# Design review: an antibody Fv against the CSL4 homolog EXOS-1

The target was exosome complex component CSL4 homolog (exos-1) from Caenorhabditis elegans: MLAETLVAPGDKVLDAIGEYRMGKGLYEANRRIFASVAGFVNVYGFRDKSDNLVQVIEVRRSEDQLDNELLPFHGAIVTAKVMAVGLRFAKCDIISIGDKVYKKRFSALLPKKKLRPLEPELSEPFKNFVRPNDYILAKVCEDAEIKDKFVLSIAEDELGVVLCRGRFGEPMQKVDWNTVVSTRTGKTEPRKMAKVPQKCTLPTQSVA

The starting antibody Fv was: VH: EVQLVQSGAEVKKPGESLKISCKASGYSFTSYTIGWVRQMPGKGLEWMGIIYPGRSDTNYAGKFKDQVTISADKSISTAYLQWSSLKASDTAMYYCARFYENWYSYFDYWGQGTLVTVSS VL: DIQMTQSPSSLSASVGDRVTITCRASQDISSYLNWYQQKPGKAPKLLIYAASSLEEGVPSRFSGSGSGTDFTFTISSLQPEDIATYYCQQEYETPYTFGQGTKVEIK

Structure prediction before any mutation:
Amino acid sequence: MLAETLVAPGDKVLDAIGEYRMGKGLYEANRRIFASVAGFVNVYGFRDKSDNLVQVIEVRRSEDQLDNELLPFHGAIVTAKVMAVGLRFAKCDIISIGDKVYKKRFSALLPKKKLRPLEPELSEPFKNFVRPNDYILAKVCEDAEIKDKFVLSIAEDELGVVLCRGRFGEPMQKVDWNTVVSTRTGKTEPRKMAKVPQKCTLPTQSVA
Amino acid sequence: EVQLVQSGAEVKKPGESLKISCKASGYSFTSYTIGWVRQMPGKGLEWMGIIYPGRSDTNYAGKFKDQVTISADKSISTAYLQWSSLKASDTAMYYCARFYENWYSYFDYWGQGTLVTVSS
Amino acid sequence: DIQMTQSPSSLSASVGDRVTITCRASQDISSYLNWYQQKPGKAPKLLIYAASSLEEGVPSRFSGSGSGTDFTFTISSLQPEDIATYYCQQEYETPYTFGQGTKVEIK
Repeated sequence: MLAETLVAPGDKVLDAIGEYRMGKGLYEANRRIFASVAGFVNVYGFRDKSDNLVQVIEVRRSEDQLDNELLPFHGAIVTAKVMAVGLRFAKCDIISIGDKVYKKRFSALLPKKKLRPLEPELSEPFKNFVRPNDYILAKVCEDAEIKDKFVLSIAEDELGVVLCRGRFGEPMQKVDWNTVVSTRTGKTEPRKMAKVPQKCTLPTQSVA
Repeated sequence: EVQLVQSGAEVKKPGESLKISCKASGYSFTSYTIGWVRQMPGKGLEWMGIIYPGRSDTNYAGKFKDQVTISADKSISTAYLQWSSLKASDTAMYYCARFYENWYSYFDYWGQGTLVTVSS
Repeated sequence: DIQMTQSPSSLSASVGDRVTITCRASQDISSYLNWYQQKPGKAPKLLIYAASSLEEGVPSRFSGSGSGTDFTFTISSLQPEDIATYYCQQEYETPYTFGQGTKVEIK
């Protein structure tokens, strides 16, 4: 209810900041929170380093809502969902950049040659690295032969799978940088795991 | 014009080896994947495997892994399907086809098929 | 491996009839599904990719729909030249399995 409320400068948004972190378009006076611009109230959240839920409240101008997700750019670190896995590429949707979730998804390809730094003789099947429905931390890059799609790399040790599920939809636990184990069956599967886990932003939804 | 021309029909006995070919023309051979599809008499299509000639990467369906070998010779733009020891159950029509692999993937050009008959 | 099941296995219909063939995947494959036509004695031919996109040169009486696990192929008005066996194929992950086929005949 508070989210998407239209406000004008000087309108009270909250009686107290409470558990929210104050974002843009707001100011505090007399321990109350007021809009500093005209627009819509927006609330979003993320988990911090200590796994605490942090919620931010802000006022976005109408133009900010029409503008303006930053497009994936060369060198950006993104979270992507693997949609399908072929011989030469995995088909991915870019979901977020940094800690911001995109309102739309951007199609991208993860070439087999971008799975590891040195791979002139990569003999393993592509699906030993990623599987459909995996979430990966990846870098946006270029490829000489792929010009009409975003191109991703997980070659760096910090990049790779951050979330995956087994055949029964169960969470998989990281065993090491190239292996996960089913929390249900105890069986292992190969993956190229992100070596040092980083926070990633995933959309709130039921997992299908 | 893209064309895939397969080698002629074969009649073999069980235990013999066989290598059938698929010669590609009209496109850059190393830029596209080629797949092999089996069709047993009166039966449906079975995906056997694919090869990317640019790197010689292969992928096989489980039932055909270690039963056949898929290979390619870039210098003559030709893909191959090979058995070391044929069985009567290998009697089938074998198609090669160019596999377009991008955001959407599919077989866009097909060879005419090679009939392989294995009987004692 | 992802199993693809077509229904029916065969059908007979009159010219002008609407023909519907279904294809069910053993798991969610999003929209990564193709339809092929194989006329007697010929190699297969792509009709539809991405579940619903018509290949260039394919008549508009052919259509496809669906996502996830359940897919439908339709011929809006059956023509004599449509006598063939129709196959679905998933391209979600290797091996890119085919359905068992649906043979379409004219009454």

The site comprised target strands around Met83, Lys91 and Ser107, the loop carrying Leu87 and Arg88, and parts of neighboring loops. In the starting design, CDR-H2 lay against Leu87 and Arg88, CDR-H3 reached from that loop across Lys91, and VL covered the side around Met83 and Pro132.

Binder residues are marked VH or VL, and all others belong to the target. Numbering is sequential along each chain and follows no antibody scheme. All structures and binding outcomes described here were computed, and none was measured.

## CDR-H3 between the Leu87 loop and Lys91

The first design carried VH W103F. The tryptophan had made a backbone hydrogen bond to Lys91 and rested against Lys91, Cys92, Ser107, Leu109 and Lys149. The mutation was predicted to be harmless but brought no gain, so the starting design stayed. Phenylalanine kept the hydrogen bond and touched Ser107, Ala108, Leu109 and Lys149, suggesting that a smaller aromatic ring could serve this surface about as well.

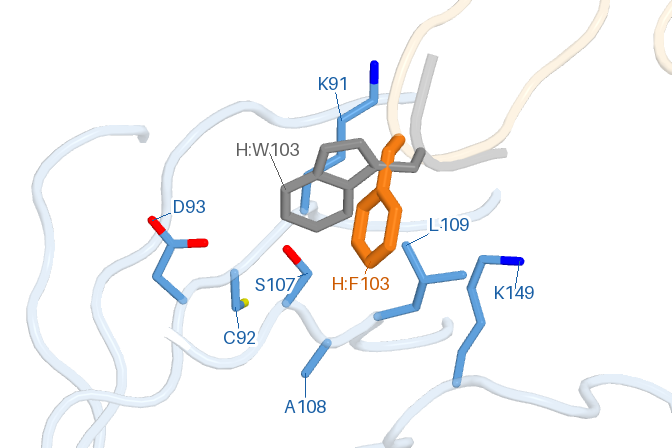
VH W103F is shown with the old side chain in gray, the new one in orange and target residues, including Lys91, Ser107 and Lys149, in blue. These views use one predicted model apiece and draw its polar contacts as dashes; only those that persist from model to model count as bonds in the text.

VH E101I replaced a glutamate that had hydrogen-bonded to the backbone of Leu87 and Arg88 and lain against both residues and Phe89. This design ranked far worse and was dropped. It could not be placed reliably on the target, so its contacts were unknown. An isoleucine side chain cannot accept hydrogen bonds from backbone amides, and the mutation probably removed an anchor on the loop.

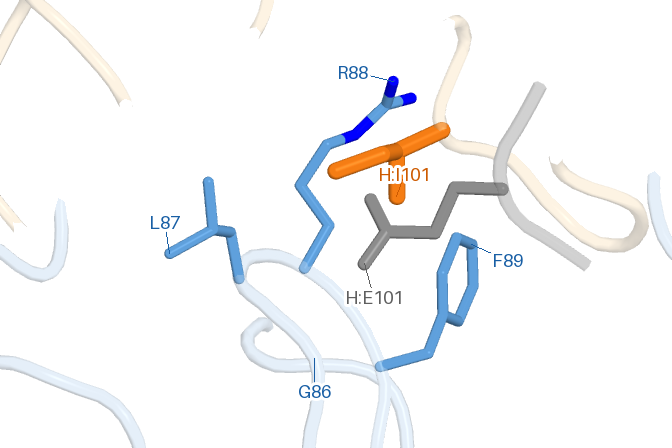
VH E101I is shown beside target Gly86, Leu87, Arg88 and Phe89.

VH W103Y returned to the tryptophan lying between Lys91, Ser107 and Lys149. It ranked far better than the start and became the best design so far. Tyrosine still touched those residues, and it added a hydrogen bond to Asp93. Contacts with Cys92 and Leu109 and the backbone bond to Lys91 were lost. Since phenylalanine had made no difference, the gain most likely came from the hydroxyl, which offered a donor to the carboxylate of Asp93.

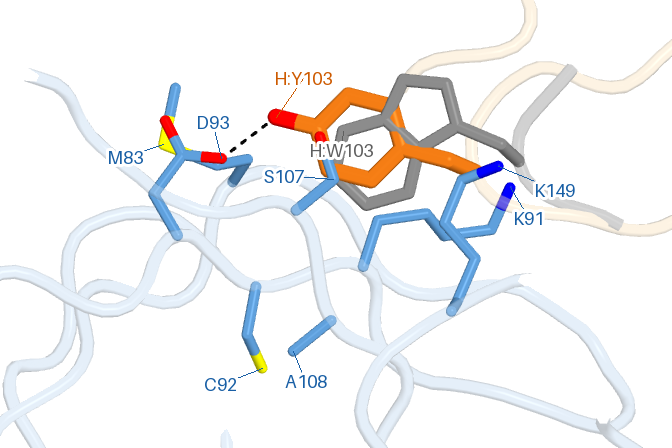
VH W103Y is shown among target residues including Lys91, Asp93, Ser107 and Lys149.

## Around Leu87 and Arg88

With VH Tyr103 carried forward, VH T33I changed a CDR-H1 threonine that had only grazed Leu87 and Arg88. The ranking hardly moved, and the threonine stayed. Isoleucine made closer contact with both residues, but VH Tyr52 lost its hydrogen bond to Arg88 and VH Asp57 came off Leu87. These gains and losses may have cancelled out.

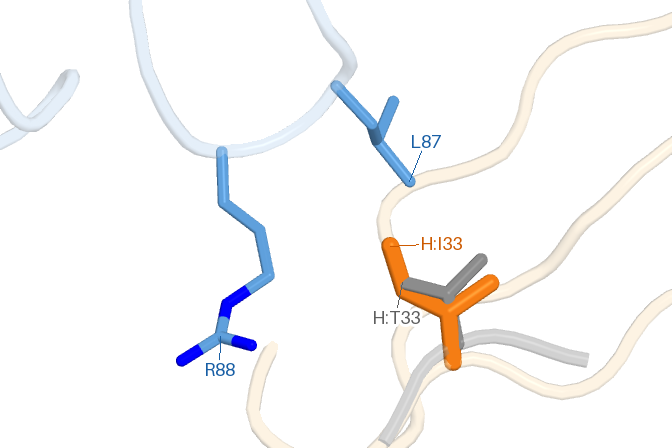
VH T33I is shown next to target Leu87 and Arg88.

In CDR-H2, VH Y52D replaced a tyrosine that had leaned on Arg88 and hydrogen-bonded to it. The mutation was predicted to be neutral and was not kept. Aspartate stayed against Arg88 and formed a salt bridge with it. A charge pair was apparently an even trade for the ring and its hydrogen bond, perhaps because charged groups pay a price for shedding water.

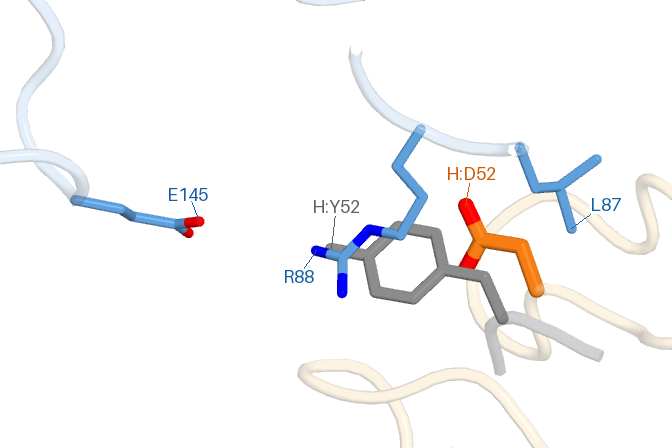
VH Y52D is shown with target Leu87, Arg88 and Glu145.

VH T33W put a much larger side chain where threonine had skimmed Leu87 and Arg88. This design ranked slightly better and became the best design so far. The indole lay against both residues, VH Asn59 and VH Phe99 gained contact with Leu87, and VH Tyr103 formed a backbone hydrogen bond to Lys91. VH Asp57, however, lost its contact with Leu87 and its salt bridge to Lys112. Isoleucine had reached the same loop residues without benefit, so the broad, flat ring may have covered them better.

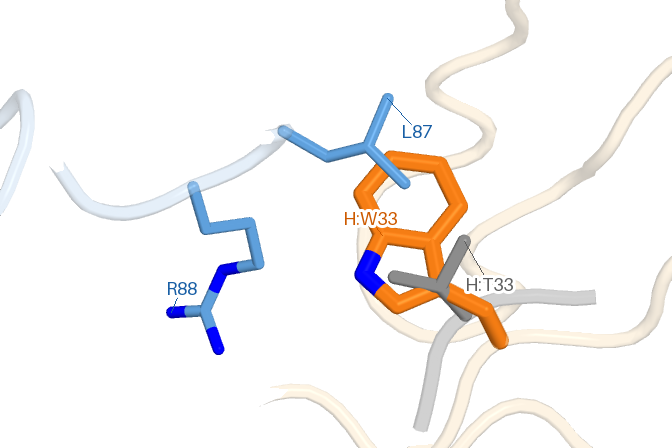
VH T33W is shown beside target Leu87 and Arg88.

On the design now carrying VH Trp33 and VH Tyr103, VL Y96K replaced a CDR-L3 tyrosine that had rested on Leu87. The mutation was predicted to be very harmful and was discarded. No dependable model of the complex emerged. A plausible cause was the loss of an aromatic wall beside the leucine, together with the cost of placing a charge in nonpolar surroundings.

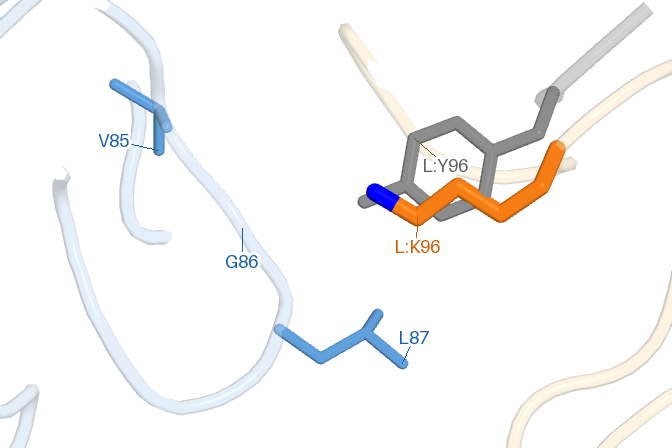
VL Y96K is shown with target Val85, Gly86 and Leu87.

## CDR-H2 and the Leu122 edge

VH R55T removed an arginine that had formed a salt bridge with Glu119 and touched Leu122. The design ranked level with the best design so far and was not adopted. Threonine made only a glancing contact with Glu121, while VH Asp57 came close to the like charge of that glutamate. The original salt bridge therefore seemed to contribute little overall.

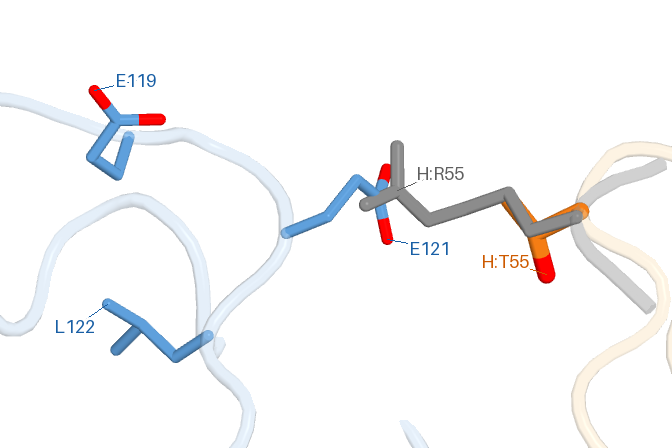
VH R55T is shown near target Glu119, Glu121 and Leu122.

VH R55S put a still smaller residue in place of the arginine that reached Glu119 and Leu122. Again the ranking was essentially unchanged, and the arginine stayed. Serine kept contact with Leu122 without the salt bridge, and VH Tyr52 lost its hydrogen bond to Arg88. This supported the view that the position needed neither length nor positive charge.

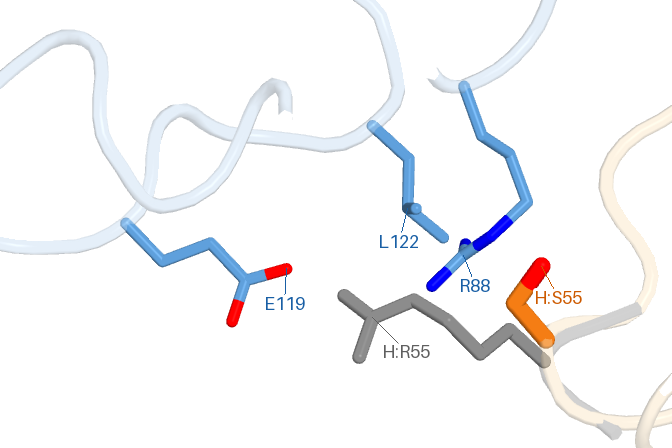
VH R55S is shown near target Arg88, Glu119 and Leu122.

VH D57V changed an aspartate that by now lay against Leu122. It ranked far worse and was dropped. Valine also touched Leu122, and VH Glu101 even gained a salt bridge to Arg88, so the modelled contacts did not explain the result.

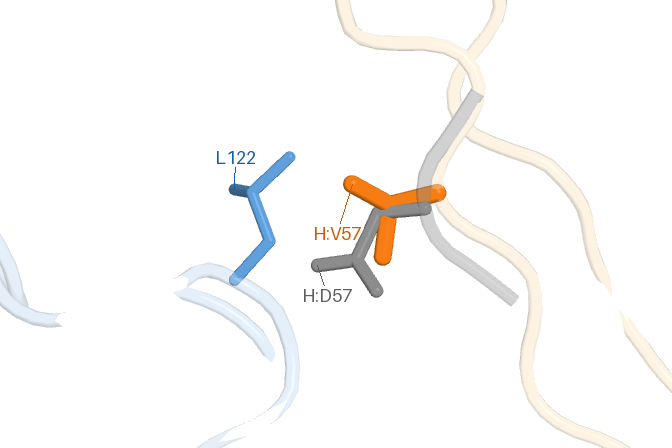
VH D57V is shown beside target Leu122.

## VH contacts around Arg88 and Lys91

VH E101D shortened the glutamate that held the backbone of Leu87 and Arg88 and touched Phe89. The prediction was strongly harmful, and glutamate was retained. The position of the Fv on the target was uncertain, leaving no contacts to trust. Aspartate has the same charge but one methylene fewer. Together with the isoleucine result, this suggested that the loop required both a hydrogen bond acceptor and enough reach to deliver it.

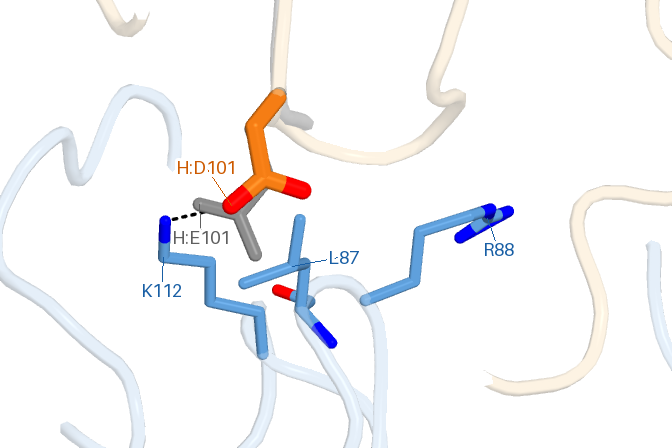
VH E101D is shown with target Leu87, Arg88 and Lys112, with the old binder laid onto the new pose.

VH R55D reversed the charge of the arginine that paired with Glu119 and touched Leu122. It was predicted to be slightly helpful and was carried forward in the best design so far. Aspartate kept the Leu122 contact and formed a salt bridge with Arg88, while VH Tyr52 lost its hydrogen bond to that residue. Because threonine and serine had changed little, the small gain probably came from adding negative charge near Arg88 rather than simply from removing the arginine.

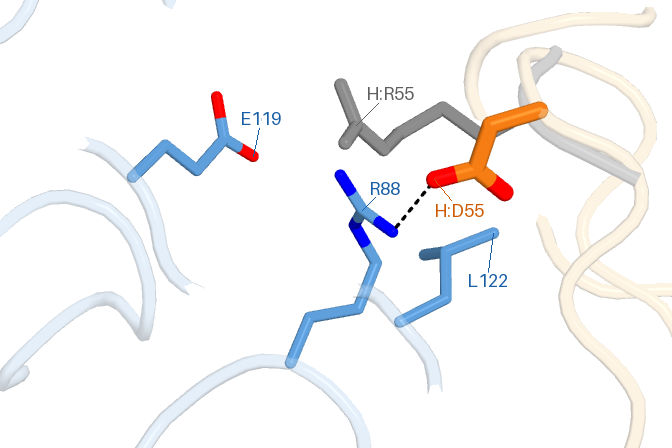
VH R55D is shown with target Arg88, Glu119 and Leu122.

VH S105Y replaced a CDR-H3 serine that had hydrogen-bonded to Lys91. The design ranked far worse and was set aside. Its bound arrangement was too uncertain to interpret. Lys91 was already surrounded by VH Tyr103, VL Tyr32 and VL Glu91, so another large ring may have crowded the area while removing the serine's bond.

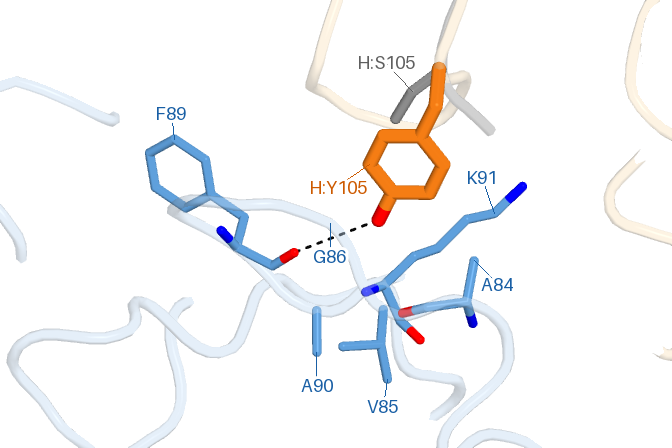
VH S105Y is shown with target residues including Ala84, Val85, Phe89 and Lys91, with the old binder laid onto the new pose.

VH D57Y placed an aromatic ring where aspartate had touched Leu122. It ranked about the same as the best design so far and was not kept. Tyrosine scarcely reached Leu122, and VL Thr94 came off Leu87. VH Asp55 lost its salt bridge to Arg88 as VH Tyr52 regained its hydrogen bond there, possibly in compensation. The charge of VH Asp57 thus appeared dispensable in this background. The earlier penalty for valine may have reflected its branching close to the backbone, although that remained a guess.

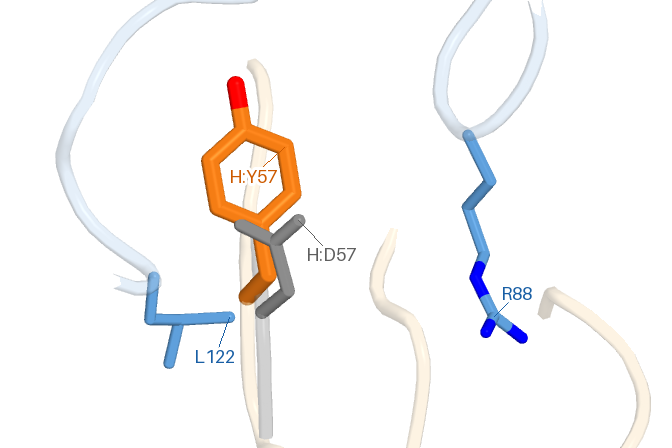
VH D57Y is shown with target Arg88 and Leu122.

## The interface as a whole

The best design overall carried VH T33W + R55D + W103Y and ranked far better than the start, with a confidently modelled interface. Its sequence was: VH: EVQLVQSGAEVKKPGESLKISCKASGYSFTSYWIGWVRQMPGKGLEWMGIIYPGDSDTNYAGKFKDQVTISADKSISTAYLQWSSLKASDTAMYYCARFYENYYSYFDYWGQGTLVTVSS VL: DIQMTQSPSSLSASVGDRVTITCRASQDISSYLNWYQQKPGKAPKLLIYAASSLEEGVPSRFSGSGSGTDFTFTISSLQPEDIATYYCQQEYETPYTFGQGTKVEIK

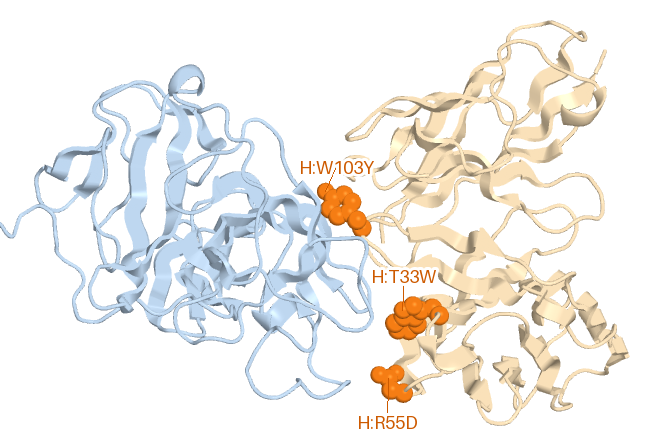
The whole final complex is shown with the target in pale blue, the binder in pale orange and the side chains of VH T33W + R55D + W103Y as orange spheres.

Around Lys91, the predictions favored tyrosine at VH 103, with its ring against Lys91, Ser107 and Lys149 and its hydroxyl within reach of Asp93. This was the largest gain. On the Leu87 loop, they favored glutamate at VH 101 to reach the backbone and aromatic cover for the leucine, with tyrosine at VL 96 and, by a slight margin, tryptophan at VH 33. CDR-H2 was more permissive: VH 52 accepted tyrosine or aspartate against Arg88, as did VH 57 near Leu122, and VH 55 showed a mild preference for aspartate.

The predictions argued against shortening VH Glu101 or making it nonpolar, putting lysine beside Leu87 at VL 96, and using valine at VH 57. At VH 105, they favored keeping the small serine that hydrogen-bonded to Lys91 over introducing a bulky ring.